A tryptophan stands out among the many charged side chains at this site on 2-keto-4-pentenoate hydratase from Bradyrhizobium. The binder is an antibody Fv. All structures and effects here are predictions, with no binding measurements behind them.

Target sequence: MCHISACRHLCLRQCSPIPEVEYQARLGADLPPRAEPYTVQEVGDAVASLHPGIELAECRFVHDAAFPPMPAILADGAGSGSIVLGEAIADWRSRDIANQDVVLNCNGALRRRGSAAEAIDHPLVPLTWLANELSRTGIGLRAGQTVSTGTLTGMLRPKAGETYVADFGPLGNVSATYA

Starting Fv: VH: QVQLVQSGAEVKKPGSSVKVSCKASGYIFLLHALHWVRQAPGQGLEWIGYIIAAFGKTEYNQKFKDKATITADESTNTAYMELSSLRSEDTAVYYCARLDDGGRYWGQGTLVTVSS VL: DIQMTQSPSTLSASVGDRVTITCSASSSNNYLHWYQQKPGKAPKLLIYTVSNLASGVPARFSGSGSGTEFTLTISSLQPDDFATYYCHQGYKYPLTFGQGTKVEVK

Modelled complex:
């Protein structure tokens, strides 16, 4: 668990890092380009660890009617500036990940609630989609890469001095403090 | 839309076994835990366990670990629960459920009656 | 194991009454859910994670509490609300339910 300072640049003032609560997948095996689509089970087998996380998403595309395509966001180092990773979820393959309620507290008070089932179905769904997009384009995925699987709690505007704790219940927690 | 459709009622003799099915549709069956819960006549709800089909992972309430066996058939999106060595105390309605947001989707229930 | 104890076991009430059902957990958690069940039917989710109203559930239902003590409130009982109510903890295995509270006419 670590604390991340807010953005220091004037050009990022309107794009204060947005705290995106999500599962982060660390790959333990390559998923190279191939002819047959990867199945969700094959992609799941390639994941070494799954983590609670807060992505501090910088809005480098502010005032844009279109958000960047998914591959561009993931290729930009898990969607922007920095990631706060919680501890790896113990035995994640045997946990009911999709059903886990996640609450985001700010300075001890509830701000948001979400779940994988509501937002992304399961972390492996967007990861499998990405594996197949990168397979089709000839890029692939490699062991050691960490992939953000999508925000669970939507967007909110942080303020200086706020501490956010994303509570994934028995799966763990992770926190970030805005300076 | 998520649907969970269970097999029909069963009447069984003590000492036999029964296999209850739960056919899932409207979601990615492989990735979501499918839970089993029972309710004896006039009684409350008891959690039995679940399966995550993609990884063959099961979790059981210790009370039922020697009674129930949960399996899945990925090709038909169907979960099964087999109850062994049936006794009259196993008479209950057995539900399959997805517990998204605390238990939003339930099968219609399968009554298993054990009588001599 | 987390034991869930509901009170009362049975409650007699009239249409229009304010109904309160309590649930005590043997250890602290905030992943408490409330179900309604009518005879011959599967449980129906009312409230998830203490206080969130499930989709399609009338606003007269509300949940509150924290730690080990939780409450389901029906602000003005309607004819459709005569049923059995269960609390459920989804936090720690084995998952457990309260014994139920039957809300009946009178």
């Amino acid at each position: 668990m670590c604390h991340i300072s807010a953005c220091r640049h004037l050009c990022l003032r309107q794009c204060s890092p947005i705290p995106e609560v999500e599962y982060q997948a660390r790959l333990g095996a390559d998923l190279p380009p191939r002819a047959e689509p990867y199945t969700v089970q094959e992609v799941g087998d390639a994941v070494a660890s799954l983590h609670p996380g807060i992505e501090l998403a910088e809005c480098r595309f502010v005032h844009d009617a279109a958000f960047p395509p998914m591959p561009a966001i993931l290729a930009d180092g898990a969607g922007s500036g920095s990631i706060v990773l919680g501890e790896a979820i113990a035995d994640w393959r045997s946990r009911d990940i999709a059903n886990q309620d996640v609450v985001l507290n700010c300075n001890g008070a509830l701000r948001r609630r979400g779940s994988a089932a509501e937002a992304i179905d399961h972390p492996l769904v967007p990861l499998t989609w990405l594996a197949n997009e990168l397979s089709r384009t000839g890029i692939g995925l490699r062991a050691g890469q960490t992939v953000s699987t999508g925000t669970l709690t939507g967007m909110l505007r942080p303020k200086a001095g706020e501490t956010y704790v994303a509570d994934f219940g028995p799966l763990g927690n992770v926190s970030a403090t805005y300076a | 839309q998520v649907q969970l459709v269970q097999s029909g009622a069963e009447v069984k003799k003590p000492g036999s076994s029964v296999k209850v099915s739960c056919k899932a549709s409207g979601y990615i069956f492989l990735l979501h835990a499918l839970h089993w819960v029972r309710q004896a006549p006039g009684q409350g709800l008891e959690w039995i366990g679940y399966i995550i089909a993609a990884f063959g992972k099961t979790e059981y309430n210790q009370k039922f670990k020697d009674k129930a066996t949960i399996t899945a058939d990925e090709s038909t999106n169907t979960a099964y629960m087999e109850l062994s060595s049936l006794r009259s105390e196993d008479t209950a309605v057995y539900y399959c459920a997805r517990l998204d947001d605390g238990g939003r989707y339930w099968g219609q229930g399968t009554l298993v009656t054990v009588s001599s | 194991d987390i034991q869930m104890t509901q009170s009362p076991s049975t409650l007699s009430a009239s249409v229009g009454d304010r109904v309160t059902i309590t649930c005590s957990a043997s250890s602290s958690n905030n992943y408490l859910h409330w179900y309604q069940q009518k005879p011959g039917k599967a449980p129906k989710l009312l409230i998830y994670t203490v206080s969130n109203l499930a989709s399609g559930v009338p606003a007269r239902f509300s949940g509150s509490g924290s730690g080990t003590e939780f409450t389901l409130t029906i602000s003005s009982l309607q004819p459709d609300d005569f049923a059995t109510y269960y609390c459920h903890q989804g936090y720690k295995y084995p998952l457990t339910f309260g014994q139920g509270t039957k809300v009946e006419v009178k």

H: and L: mark heavy- and light-chain residues, and target residues have no prefix. Numbering runs sequentially along each chain, following no antibody scheme. At the start, H:F55 lies against the tryptophan, W92, while CDR-H3 runs along N99. Each mutant is compared with the parent sequence, the best design so far.

## Mutant 1

With H:Y50W + L:Y31E, computed binding drops sharply. In the parent, H:Y50 hydrogen-bonds to the S94 backbone and L:Y31 rests on D101 and G169. The mutant cannot be placed reliably, but losing that hydroxyl and putting glutamate near acidic D101 are both plausible costs.

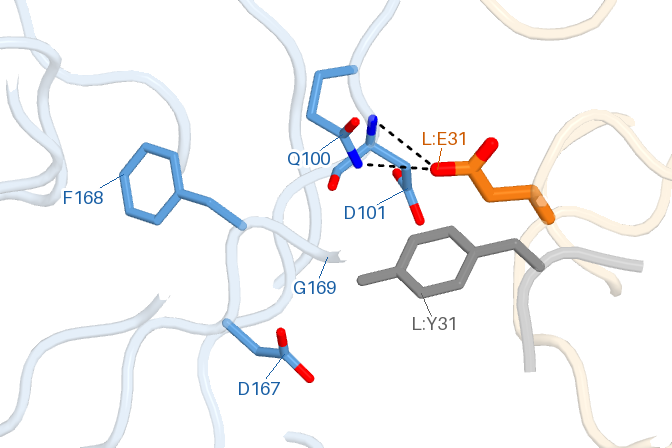
L:Y31E near D101, D167 and G169, with the old side chain gray, the new one orange and target residues blue. The close-ups each come from a single predicted structure, whose polar contacts are dashed; some don't hold up in repeat predictions, and the text doesn't count them.

## Mutant 2

H:K57S + H:G102S is expected to enhance affinity and becomes the parent sequence. In CDR-H2, the short serine keeps lysine's contact with S94 and adds a hydrogen bond to the R93 backbone. H:S102 makes no lasting contact, though neighboring H:D101 now pairs backbone to backbone with N99. Either mutation could contribute.

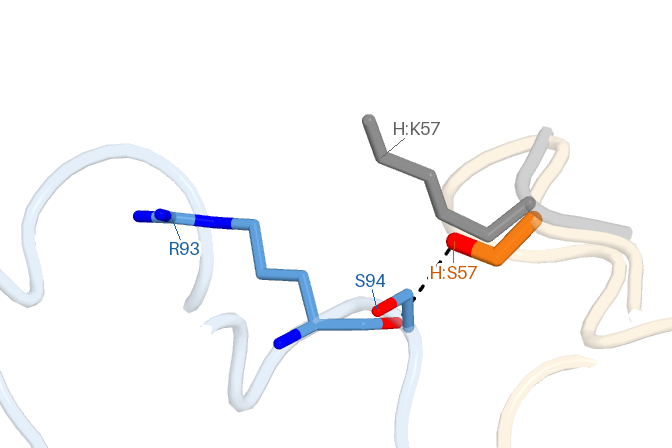
H:K57S beside R93 and S94.

## Mutant 3

H:A33N + H:S57D + H:L99F + H:D100F sends computed binding far down, leaving no trustworthy pose. The parent has a small alanine against D96 and H:D100 against N99. Larger side chains, including two adjacent phenylalanines in CDR-H3, may crowd this polar stretch.

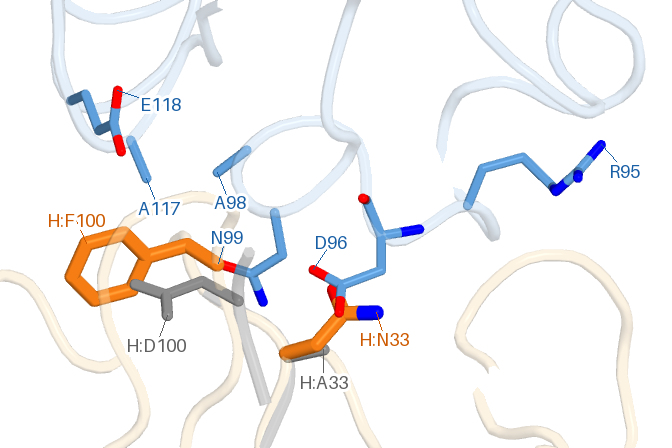
H:D100F and H:A33N near D96 and N99, laid onto the parent's pose.

## Mutant 4

H:L31M + H:A33G + H:S57Y + L:Y31V is expected to reduce affinity greatly. No dependable pose emerges to explain why. The mutations disturb leucine packing on V40, H122 and L124, alanine's contact with D96, serine's bond to R93, and tyrosine's bonds to D167 and G169.

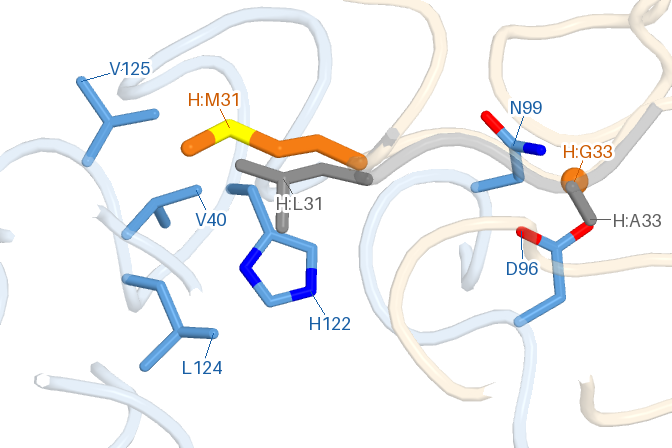
H:L31M and H:A33G near V40, D96 and H122, laid onto the parent's pose.

## Mutant 5

For H:D100S + L:G90R, computed binding goes up substantially, and both are carried forward. Where glycine offered nothing, the CDR-L3 arginine forms a salt bridge with D96 and a hydrogen bond to the N99 backbone. H:S100 keeps the N99 contact while shedding a negative charge. Both plausibly suit this acidic surface, and their shares cannot be separated.

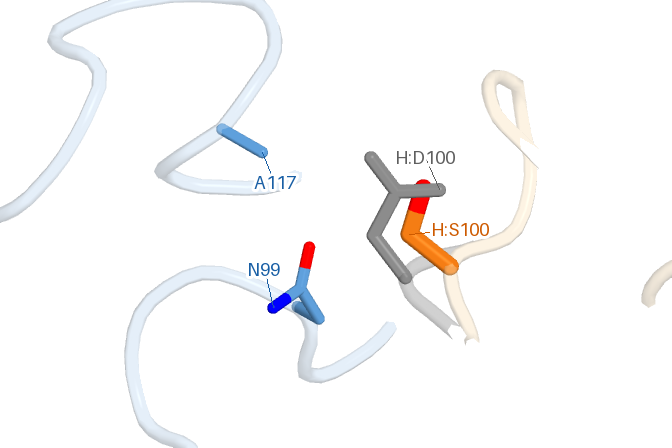
H:D100S beside N99 and A117.

## Mutant 6

Computed binding goes down with H:L31N + H:D101S. Asparagine gains a hydrogen bond to D121 but gives up leucine's packing on V40. H:S101 hydrogen-bonds to the target's D101, removing a repulsion but also a salt bridge with R113. The new polar bonds apparently fail to cover the losses.

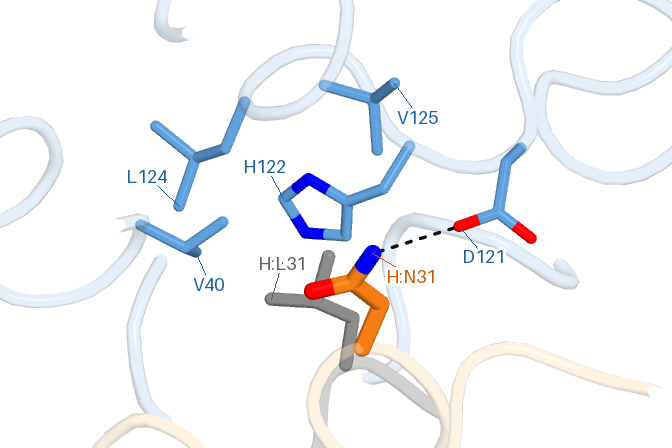
H:L31N among V40, D121 and H122.

## Mutant 7

A large drop in affinity is expected from H:F55D + H:D101Y + H:S102K + L:N52Q. H:F55 filled a patch formed by G44, W92, R93 and L124, which the small, charged aspartate largely abandons. H:Y101 lies on E118 without the R113 salt bridge, and H:K102 loses serine's bond to E118. Light-chain position 52 stays marginal.

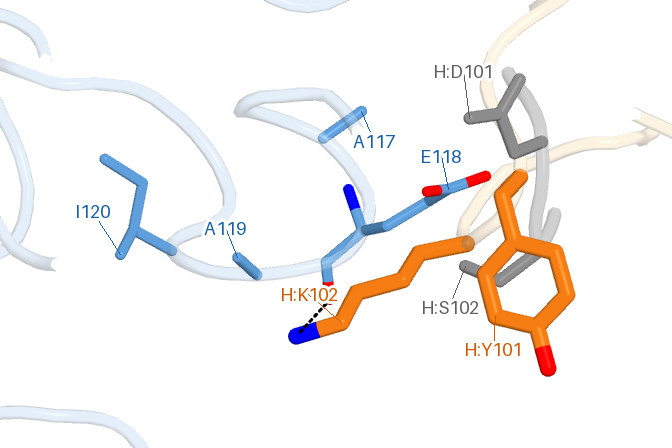
H:D101Y and H:S102K near A117 and E118, with the old binder laid onto the new pose.

## Mutant 8

H:L31F + H:Y50F + H:R98F + L:N30Q lowers computed binding markedly. H:F31 extends its packing to L124 and V125, but H:F50 lacks the hydroxyl that bonded to the S94 backbone. Nearby, H:I52 loses R95 and H:F55 loses G44, suggesting a loosened CDR-H2. The other two positions had little target contact.

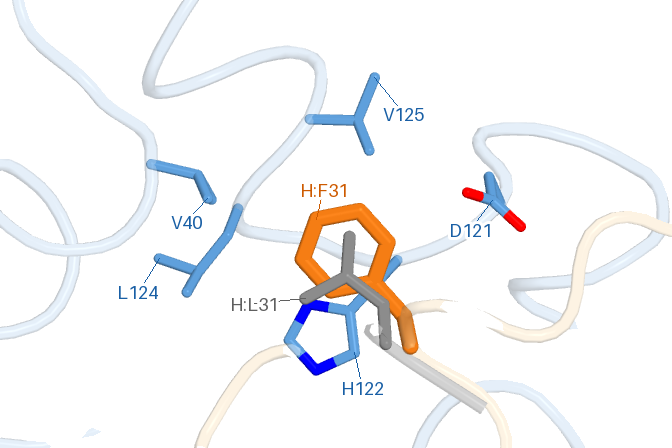
H:L31F among V40, H122, L124 and V125.

## Mutant 9

H:Y50I + H:S102M is expected to reduce affinity considerably. Isoleucine cannot bond to the S94 backbone, and methionine only grazes E118, which serine hydrogen-bonded. Both mutations replace a hydroxyl with a nonpolar group, probably leaving target oxygens without partners.

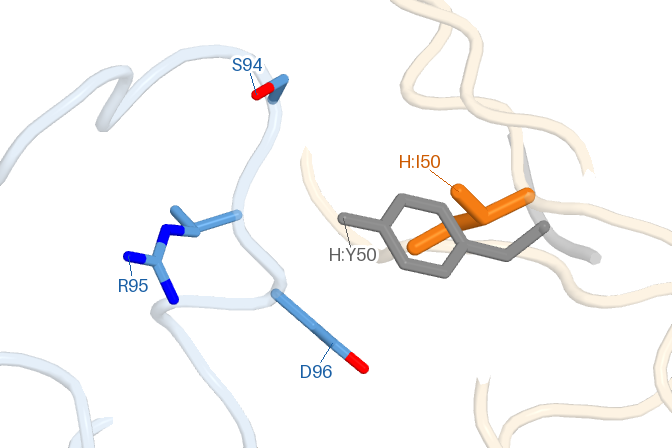
H:Y50I beside S94, R95 and D96.

## Mutant 10

With H:Y50K + H:F55W, computed binding holds about level, so the parent sequence stays. Lysine preserves the S94 backbone bond, suggesting that a suitable donor matters more here than a ring. Tryptophan covers the same patch as phenylalanine and adds a hydrogen bond to D45, without net benefit for the pair.

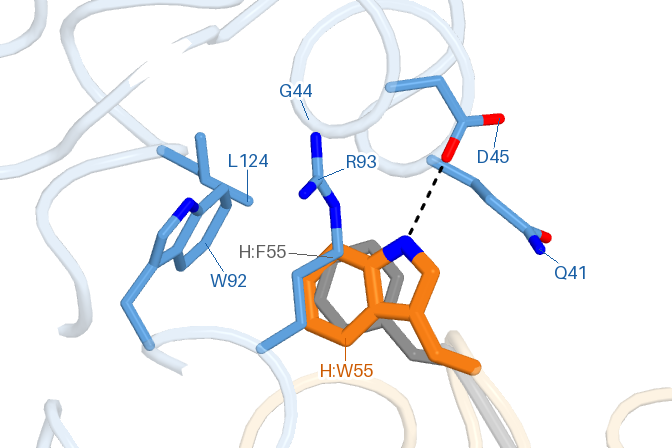
H:F55W among G44, D45, W92, R93 and L124.

## Mutant 11

Computed binding falls steeply for H:A33L + H:S102T. Leucine still touches D96, but the backbone hydrogen bond that alanine made to it disappears, perhaps because the added bulk holds CDR-H1 away. Threonine stays against E118 yet loses serine's bond, despite having a hydroxyl.

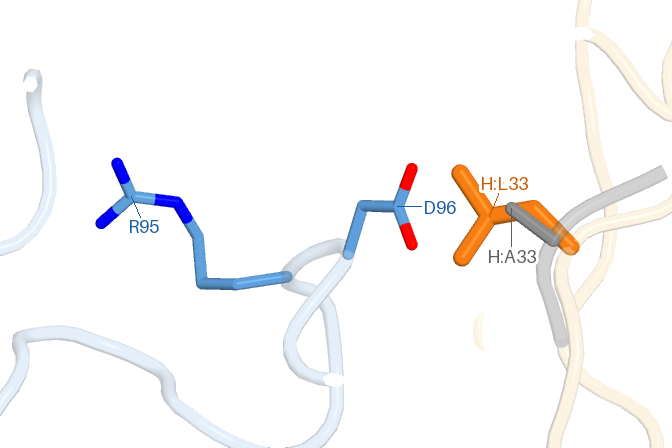
H:A33L beside R95 and D96.

## Mutant 12

H:L30F + H:L31G + H:S100G + L:Y48S is expected to reduce affinity. H:F30 reaches V40 and L124, but glycine gives up most of H:L31's packing. The N99 contact at H:S100 and the R113 contact at framework residue L:Y48 also fade. One added ring seems unable to replace three trimmed side chains.

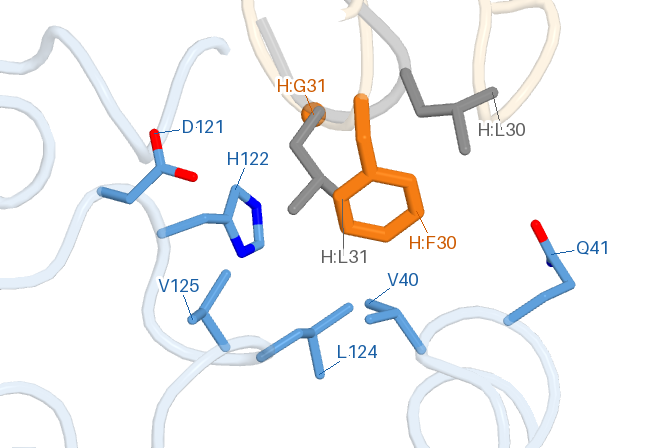
H:L31G and H:L30F near V40, H122 and L124.

## Mutant 13

H:L34M + H:A54L + H:D101S + L:Y91N raises computed binding and becomes the parent sequence. H:L54 packs against V40 and Q41 and bonds to Q41 through its backbone, where alanine hardly made contact. H:S101 hydrogen-bonds to both D101 and R113 without aspartate's repulsion. H:M34 stays off the target, and L:N91 loses most of tyrosine's contact with G169 and P170.

H:D101S also appeared in mutant 6, which points tentatively to H:L31N as the cost there.

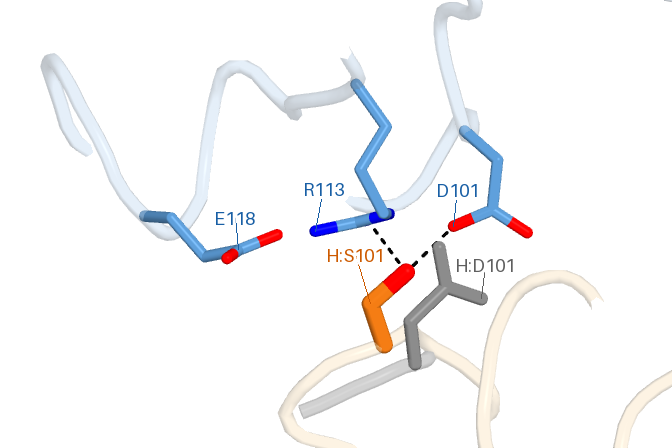
H:D101S among D101, R113 and E118.

## Mutant 14

H:H32Y + H:I52F + H:L99D + L:Y48R is expected to reduce affinity strongly. H:Y32 broadens its contacts around D121, and H:D99 gains a backbone bond to N99. However, H:F52 leaves S94 and R95 for R93, while H:Y50 loses packing and H:L54 its Q41 bond. L:R48 pairs with E118 but sits near positive R113. A displaced CDR-H2 and charge repulsion may outweigh the gains.

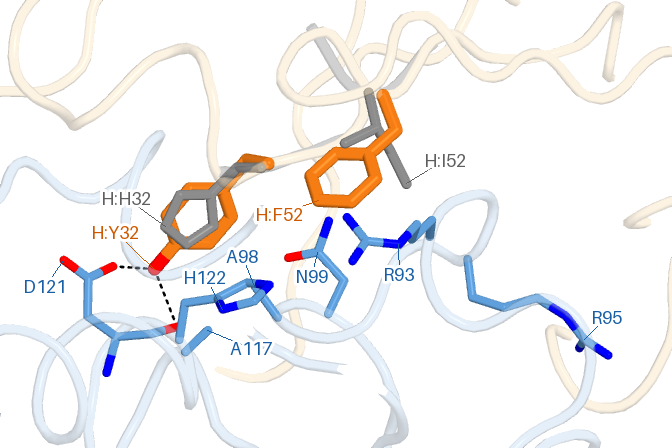
H:H32Y and H:I52F near R93, R95, N99 and D121.

## Mutant 15

Computed binding is essentially unchanged by H:Y50R + L:Y48V, and neither is kept. Arginine, like lysine earlier, maintains the S94 backbone bond, though tyrosine's packing on S94 and D96 goes. Valine still contacts R113, so an aromatic ring seems dispensable there.

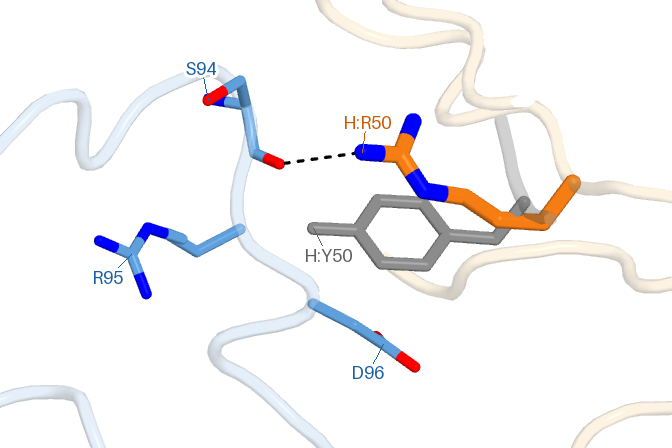
H:Y50R beside S94, R95 and D96.

## Mutant 16

With H:L54A + H:S101Q, computed binding goes down sharply. Returning to alanine removes the packing on V40 and Q41 and the backbone bond to Q41. Glutamine keeps a bond to R113 but loses the one to D101. This supports the earlier choice of leucine and serine together, without ranking them.

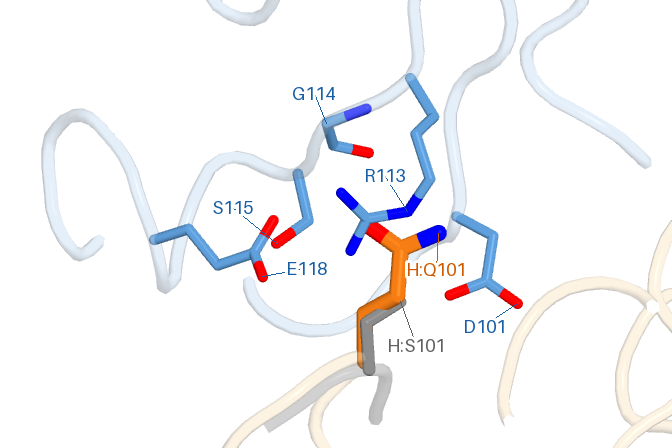
H:S101Q beside D101, R113 and E118.

## What the target wants

The best design is mutant 13, with computed binding far above the start. It carries H:L34M + H:A54L + H:K57S + H:D100S + H:D101S + H:G102S + L:G90R + L:Y91N.

Final Fv: VH: QVQLVQSGAEVKKPGSSVKVSCKASGYIFLLHAMHWVRQAPGQGLEWIGYIIALFGSTEYNQKFKDKATITADESTNTAYMELSSLRSEDTAVYYCARLSSSGRYWGQGTLVTVSS VL: DIQMTQSPSTLSASVGDRVTITCSASSSNNYLHWYQQKPGKAPKLLIYTVSNLASGVPARFSGSGSGTEFTLTISSLQPDDFATYYCHQRNKYPLTFGQGTKVEVK

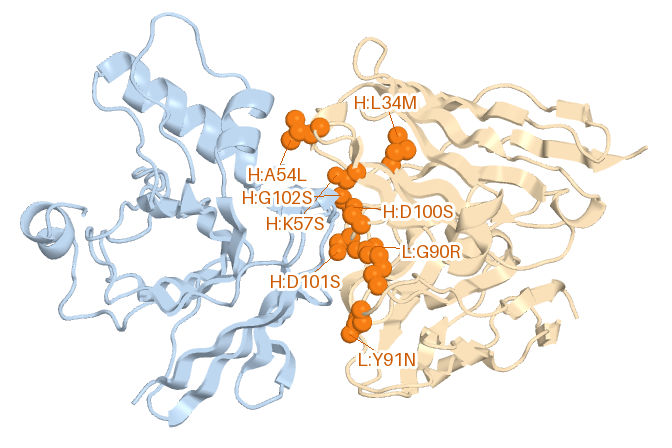
The final complex, with the target pale blue, the binder pale orange and side chains that differ from the start as orange spheres.

Mutations always came in groups, so preferences at single positions are inferences. The predictions favor hydrophobic cover from V40 to W92: leucines at H:31 and H:54, and phenylalanine or tryptophan at H:55. Along R93 to D96, they favor serine at H:57, isoleucine at H:52, alanine at H:33 and a donor at H:50 that bonds to the S94 backbone. Tyrosine, lysine and arginine all provide that bond.

Around the acidic loop, the predictions favor serines at H:100 to H:102 and arginine at L:90, whose salt bridge is with D101 in the final model. H:H32 and H:H35 bond to D121 and D96, while L:Y31 bonds to N105 and D167.

They disfavor added bulk at H:33 or in CDR-H3, a nonpolar residue at H:50, added negative charge near D101, and small or polar replacements in the hydrophobic cover, even when these bring a new hydrogen bond.